The target is bacterial ribosome-binding factor A.

Target sequence: MAVKKRRQEKICAFLRNIISSFIKTRIDKRIIVTVMRVEITDDLEQAKIFVSVFPDEKEKNILKLLDDLKPELVYYIRKQIKSFLPDIFFEIDKSIKLERKIEEALKNNGHVAPATRDPAKLDK

Starting minibinder sequence: NPPPPDITVPQLMTLIELLGEAERVRDRARRFADGMDQELARRHARLIRRLRAAIADGTQQLIDAA

This is the structural model for those sequences.
Amino acid sequence: MAVKKRRQEKICAFLRNIISSFIKTRIDKRIIVTVMRVEITDDLEQAKIFVSVFPDEKEKNILKLLDDLKPELVYYIRKQIKSFLPDIFFEIDKSIKLERKIEEALKNNGHVAPATRDPAKLDK
Amino acid sequence: NPPPPDITVPQLMTLIELLGEAERVRDRARRFADGMDQELARRHARLIRRLRAAIADGTQQLIDAA
């Protein structure tokens, strides 16, 4: 269990770094594409790469482009490692949008400030 | 006189829906060992606590106004 968890962590960190490097040189610099996190299956056969794209309007275009660039990405990775490589799948990281929706909903309802306020002194 | 509620029933339902979504994100992220997934889980745990507080407050406001 601990050995498998550590190997997954190393593979995820590797993929984040190498995919970020690949993207930096191949995508229009006016578009910000960030690798947010990697989910890898327990058998290490599949990896989902979650990306954020700014501006939001470019999300579908970038996702399509990353899918089209996948063979080139695999070649780029293979130049650096000879070992096993999971199948790579790209997804848009929707967690950022969810966080924004939650923050807006909390702000609109006038709720007490988050935990960064002094919780020991509730003025009510 | 208690103040009128600041929240509507649809707004309260929205908070409840968002709580469920945040819980699912947190629970999924906790299954993975990577530091980025763990950070995602921590951020959503904080949002969950805030959502629960807002829901409790909003529910009480609607009860008090009824």

All structures described here are computed models, and every binding outcome is a prediction drawn from them, not a measurement.

Step 1 applies E21K/R28E/R43N/R50I to the starting binder. Its E21 lies against target L98, while R28, R43 and R50 form salt bridges with target E39, E99 and E103, respectively. Predicted binding is much weaker, and the starting design remains the running best. The variant has no reliable docking position. Removing the positive partners of these glutamates is a plausible cause, though the mutations cannot be judged separately.

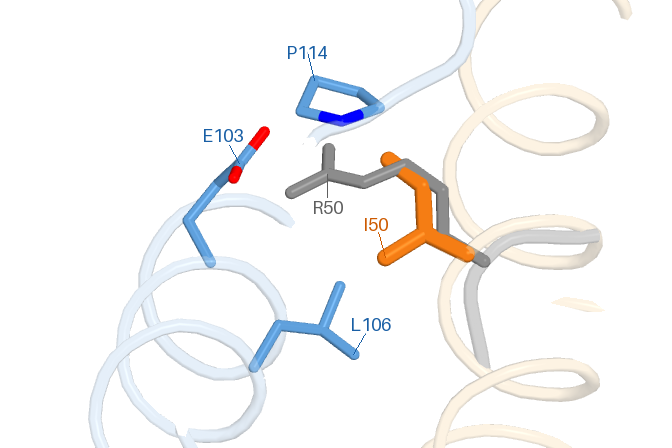
R50I, overlaid on the earlier pose near target E103, L106 and P114, with the old side chain gray, the new one orange and target residues blue. In every panel, a dashed line is a polar contact in that particular model; only those that persist from model to model count as bonds in the text.

Step 2 introduces E21W/D34I/R50W/A54T. Binder E21 touches target L98, D34 meets C12 and pairs with R16, R50 contacts E103 and L106, and A54 grazes L106. Predicted affinity decreases sharply, and the model cannot place the binder with confidence. Lost salt bridges, bulky tryptophans or both may be responsible.

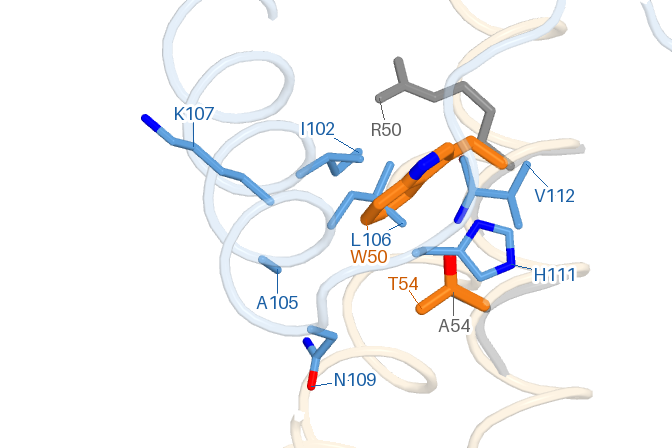
R50W/A54T, overlaid on the earlier pose near target I102, L106 and N109.

Step 3 tests L18A/R28M/F32Q/M36F. Binder L18 rests on target K101 and I102, R28 and F32 on E39, and M36 on R16. The result is far weaker predicted binding, with no dependable pose. The set trims a hydrophobic contact and removes a charge pair, either of which could matter.

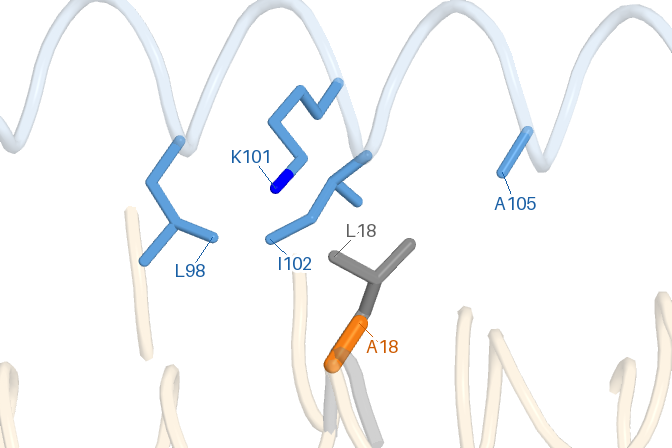
L18A, overlaid on the earlier pose near target L98, K101, I102 and A105.

Step 4 makes the single mutation M36W in the binder's second helix, where methionine touches target R16. Predicted affinity decreases. The tryptophan lies against target M36 and R37 instead, and binder L40 loses contact with R37. The large ring probably disturbs the neighboring packing.

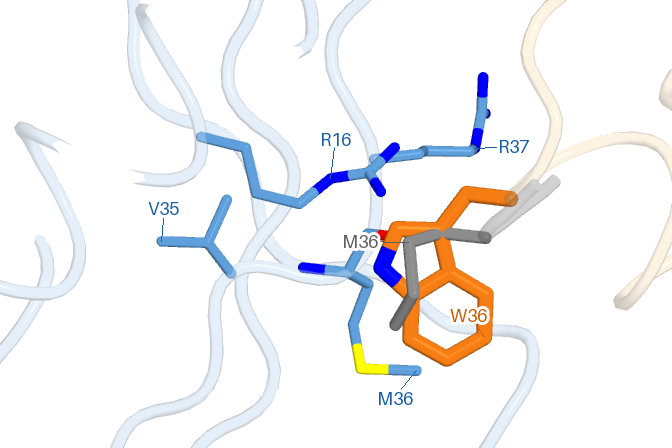
M36W beside target R16, M36 and R37.

Step 5, D37E, lengthens a binder side chain that packs and forms a salt bridge with target R37. Predicted binding is essentially unchanged, and the mutation is not kept. Glutamate preserves the bridge but also reaches the like-charged target E39, which binder R28 no longer packs against. The added contact may be offset by repulsion.

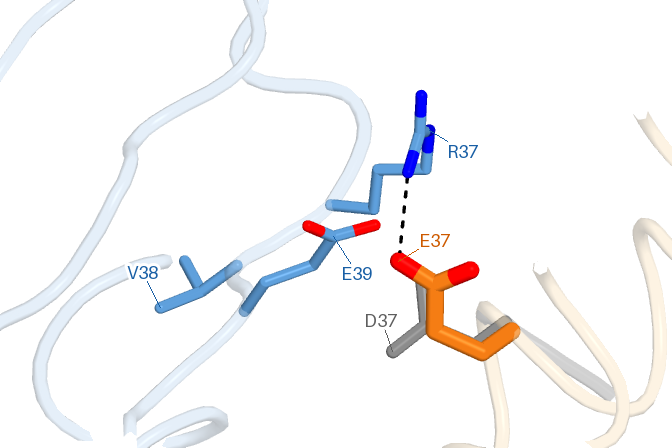
D37E beside target R37, V38 and E39.

In step 6, L40Q replaces a binder leucine that rests on target R37. Predicted binding is weaker. The glutamine forms a hydrogen bond with target S95, but binder R28 and F32 both stop packing against E39. The new polar contact apparently does not make up for the lost packing.

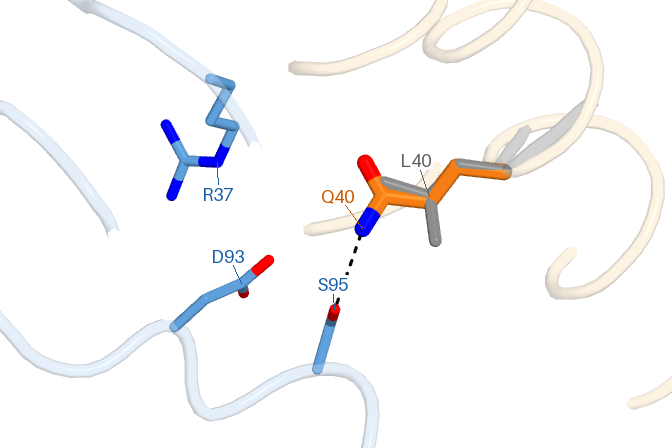
L40Q near target R37, D93 and S95, with the old binder overlaid on the new pose.

Step 7 introduces P10A in the binder's first helix, at a position without lasting target contact. Predicted affinity increases, and this variant becomes the running best. Alanine makes no lasting contact either, so the interface does not explain the gain. Its greater helix propensity might help the binder hold its shape.

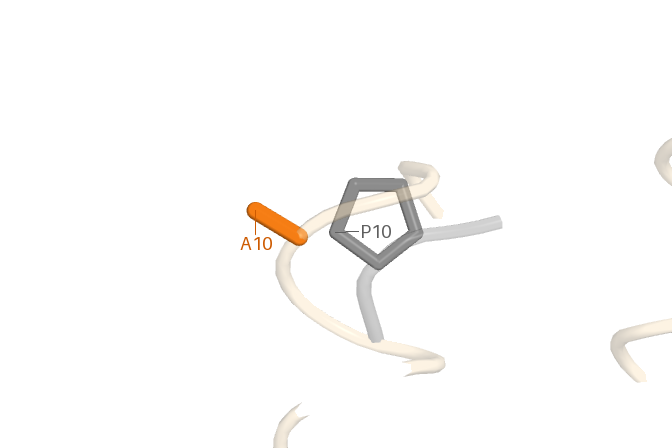
P10A, with no target residue close enough to be drawn.

Step 8 applies L40Q to the P10A design, in which the leucine still touches target R37. Here predicted affinity decreases greatly. Glutamine again bonds to target S95, while binder D34 loses its contact with C12 and binder D37 its salt bridge with R37. Both backgrounds suggest that leucine helps seat the surrounding residues.

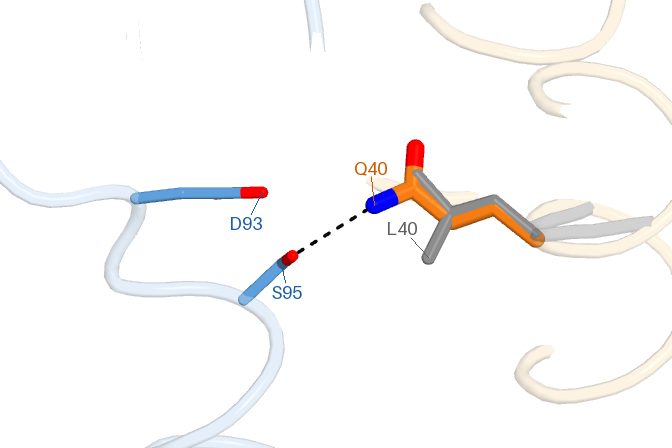
L40Q near target D93 and S95, with the old binder overlaid on the new pose.

Step 9 combines I7H/L40F/A53E/A54K. In the running best, I7 touches target N109, L40 touches R37, A54 rests on H111 and A53 only brushes it. Predicted binding is much weaker. The binder shifts, with F40 on target S95, K54 on L106, and H7 and E53 making no stable contact. Binder A33 separates from target K5, and D34 from C12 and R16. This loosening of the binder's central loop may explain the decline, but no single mutation can be blamed.

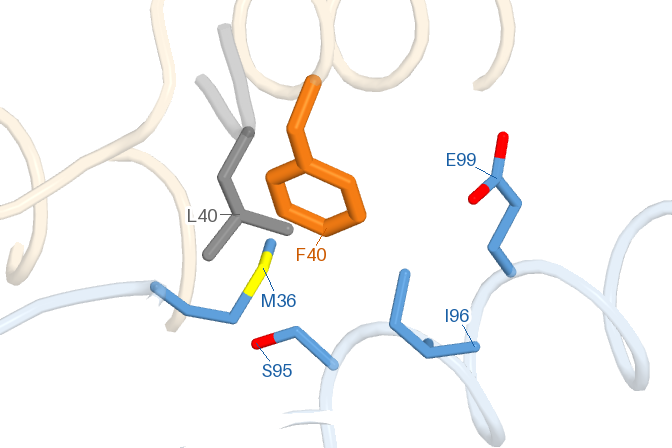
L40F near target M36, S95, I96 and E99, with the old binder overlaid on the new pose.

Step 10 tests D37I/L47E/R50Y/A53I. Binder D37 pairs with target R37, L47 lies on E99 and I102, R50 engages E103 and L106, and A53 grazes H111. A large decrease in predicted affinity follows, and the docking is uncertain. Possible causes include the lost salt bridges and the placement of a glutamate near acidic E99 and nonpolar I102.

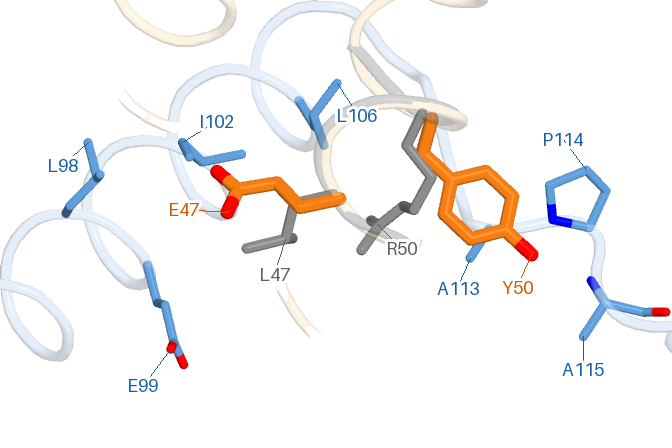
R50Y/L47E, overlaid on the earlier pose near target E99, I102 and L106.

Step 11, F32N, changes the binder loop residue that lies against target E39. The variant has weaker predicted binding. Asparagine keeps that contact, and both it and binder D34 form hydrogen bonds with the backbone of target V38, although binder A33 leaves K5. These bonds seem a poor substitute for the phenyl ring's broad nonpolar surface.

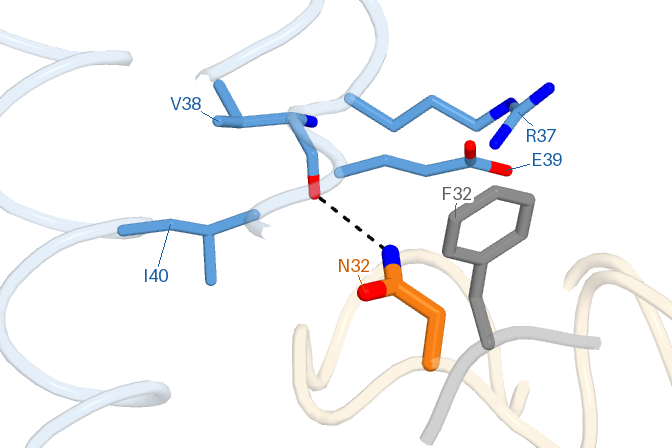
F32N beside target R37, V38, E39 and I40.

Step 12, F32Y, adds a hydroxyl to the same ring beside target E39. Predicted affinity decreases. Tyrosine still touches E39, but binder R28 stops packing there, and binder R50 gains a hydrogen bond to the backbone of target H111. The contacts give no clear explanation, though both single replacements of F32 add polarity.

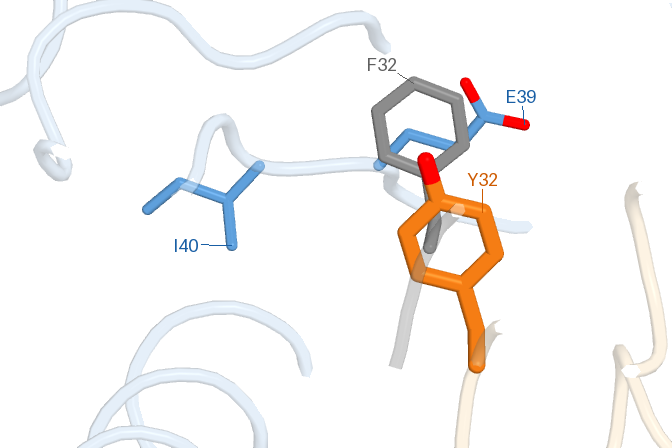
F32Y beside target E39 and I40.

Step 13, D37N, neutralizes the binder aspartate that pairs with target R37. Predicted binding is stronger, and D37N joins P10A in the running best. Asparagine packs against R37 and forms hydrogen bonds with it and with the backbone of target V38, while binder M36 also gains contact with R37. Unlike a charged aspartate or glutamate, the amide can donate as well as accept hydrogen bonds, which likely suits this exposed strand edge.

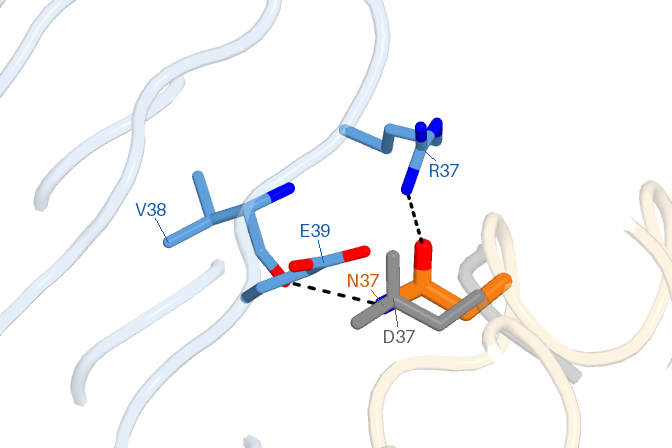
D37N beside target R37, V38 and E39.

Step 14 introduces D6S/R31K/M36G/H44L. Binder D6 and R31 make no persistent target contact, M36 lies on target R16 and R37, and H44 on E99. Predicted affinity increases, so all four mutations enter the running best. S6 and K31 stay clear of the target, and G36 and L44 touch it only lightly. Binder D34 now packs on target R37 and V38 and bonds to the V38 backbone, although R28 loses its packing on E39. Glycine may give the loop room to settle, but its contribution is not isolated.

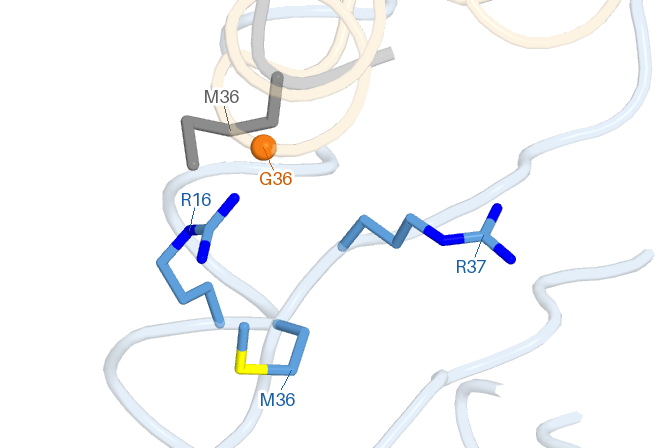
M36G beside target R16, M36 and R37.

Step 15, L44W, enlarges a binder residue that only skims target E99. Predicted binding is weaker. Tryptophan reaches target S95, L98, E99 and I102, but the binder moves. Its V25, D34 and L40 lose their packing on target L98, R37 and S95, respectively, and its R28 approaches the like-charged R37. The ring appears to gain its contacts by displacing others.

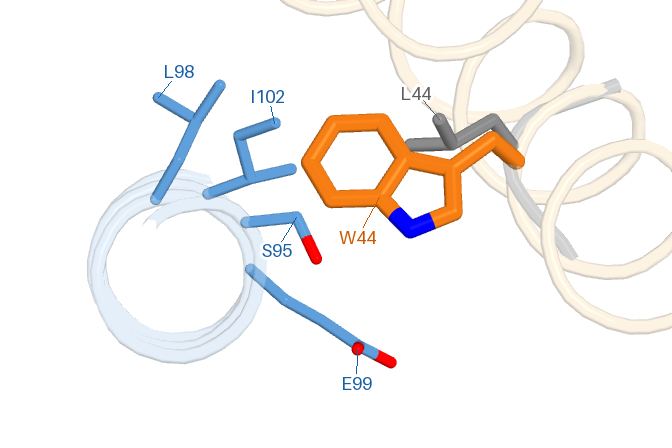
L44W beside target S95, L98, E99 and I102.

Step 16 tests A22Q, at a binder position in light contact with target L98 and I102. Predicted affinity decreases steeply, and no trustworthy pose emerges. A longer, polar side chain probably cannot fit against this nonpolar patch.

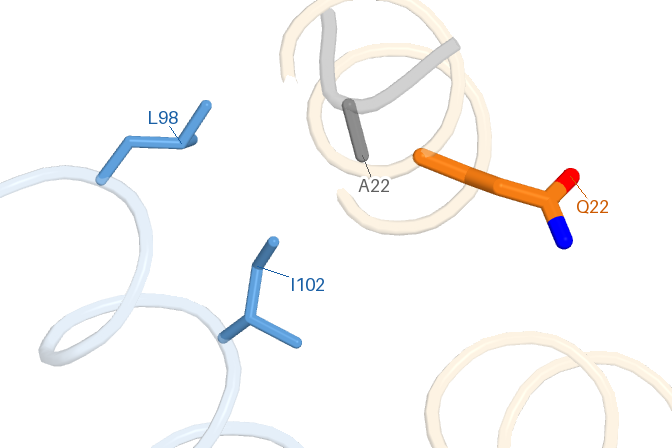
A22Q, overlaid on the earlier pose near target L98 and I102.

The best design overall is that of step 14, carrying D6S/P10A/R31K/M36G/D37N/H44L. Its modeled interface is confident, and its predicted binding is much stronger than that of the starting binder.

Final sequence: NPPPPSITVAQLMTLIELLGEAERVRDRARKFADGGNQELARRLARLIRRLRAAIADGTQQLIDAA

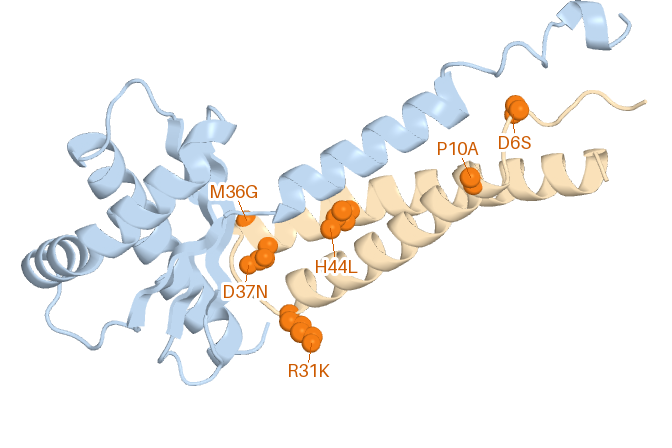
The final complex, with the target pale blue, the binder pale orange and side chains that differ from the start shown as orange spheres.

Against this target, the predictions favor a binder that covers the helical face formed by L98, I102, A105 and L106 with aliphatic side chains, here L15, L18, V25, L47 and L51, with a small alanine at position 22. Binder R28, R43 and R50 supply positive partners for target E39, E99 and E103, although these arginines were changed only in combinations. Near the target's strands, the favored arrangement has binder D34 paired with target R16, a neutral N37 bonding to R37 and the V38 backbone, and nonpolar F32 and L40 against E39 and R37. Away from the interface, alanine is preferred to proline at binder position 10. The predictions argue against tryptophan at binder positions 36 and 44, glutamine at 22 and 40, and more polar replacements at 32, and they do not reward new contacts made at the expense of existing packing.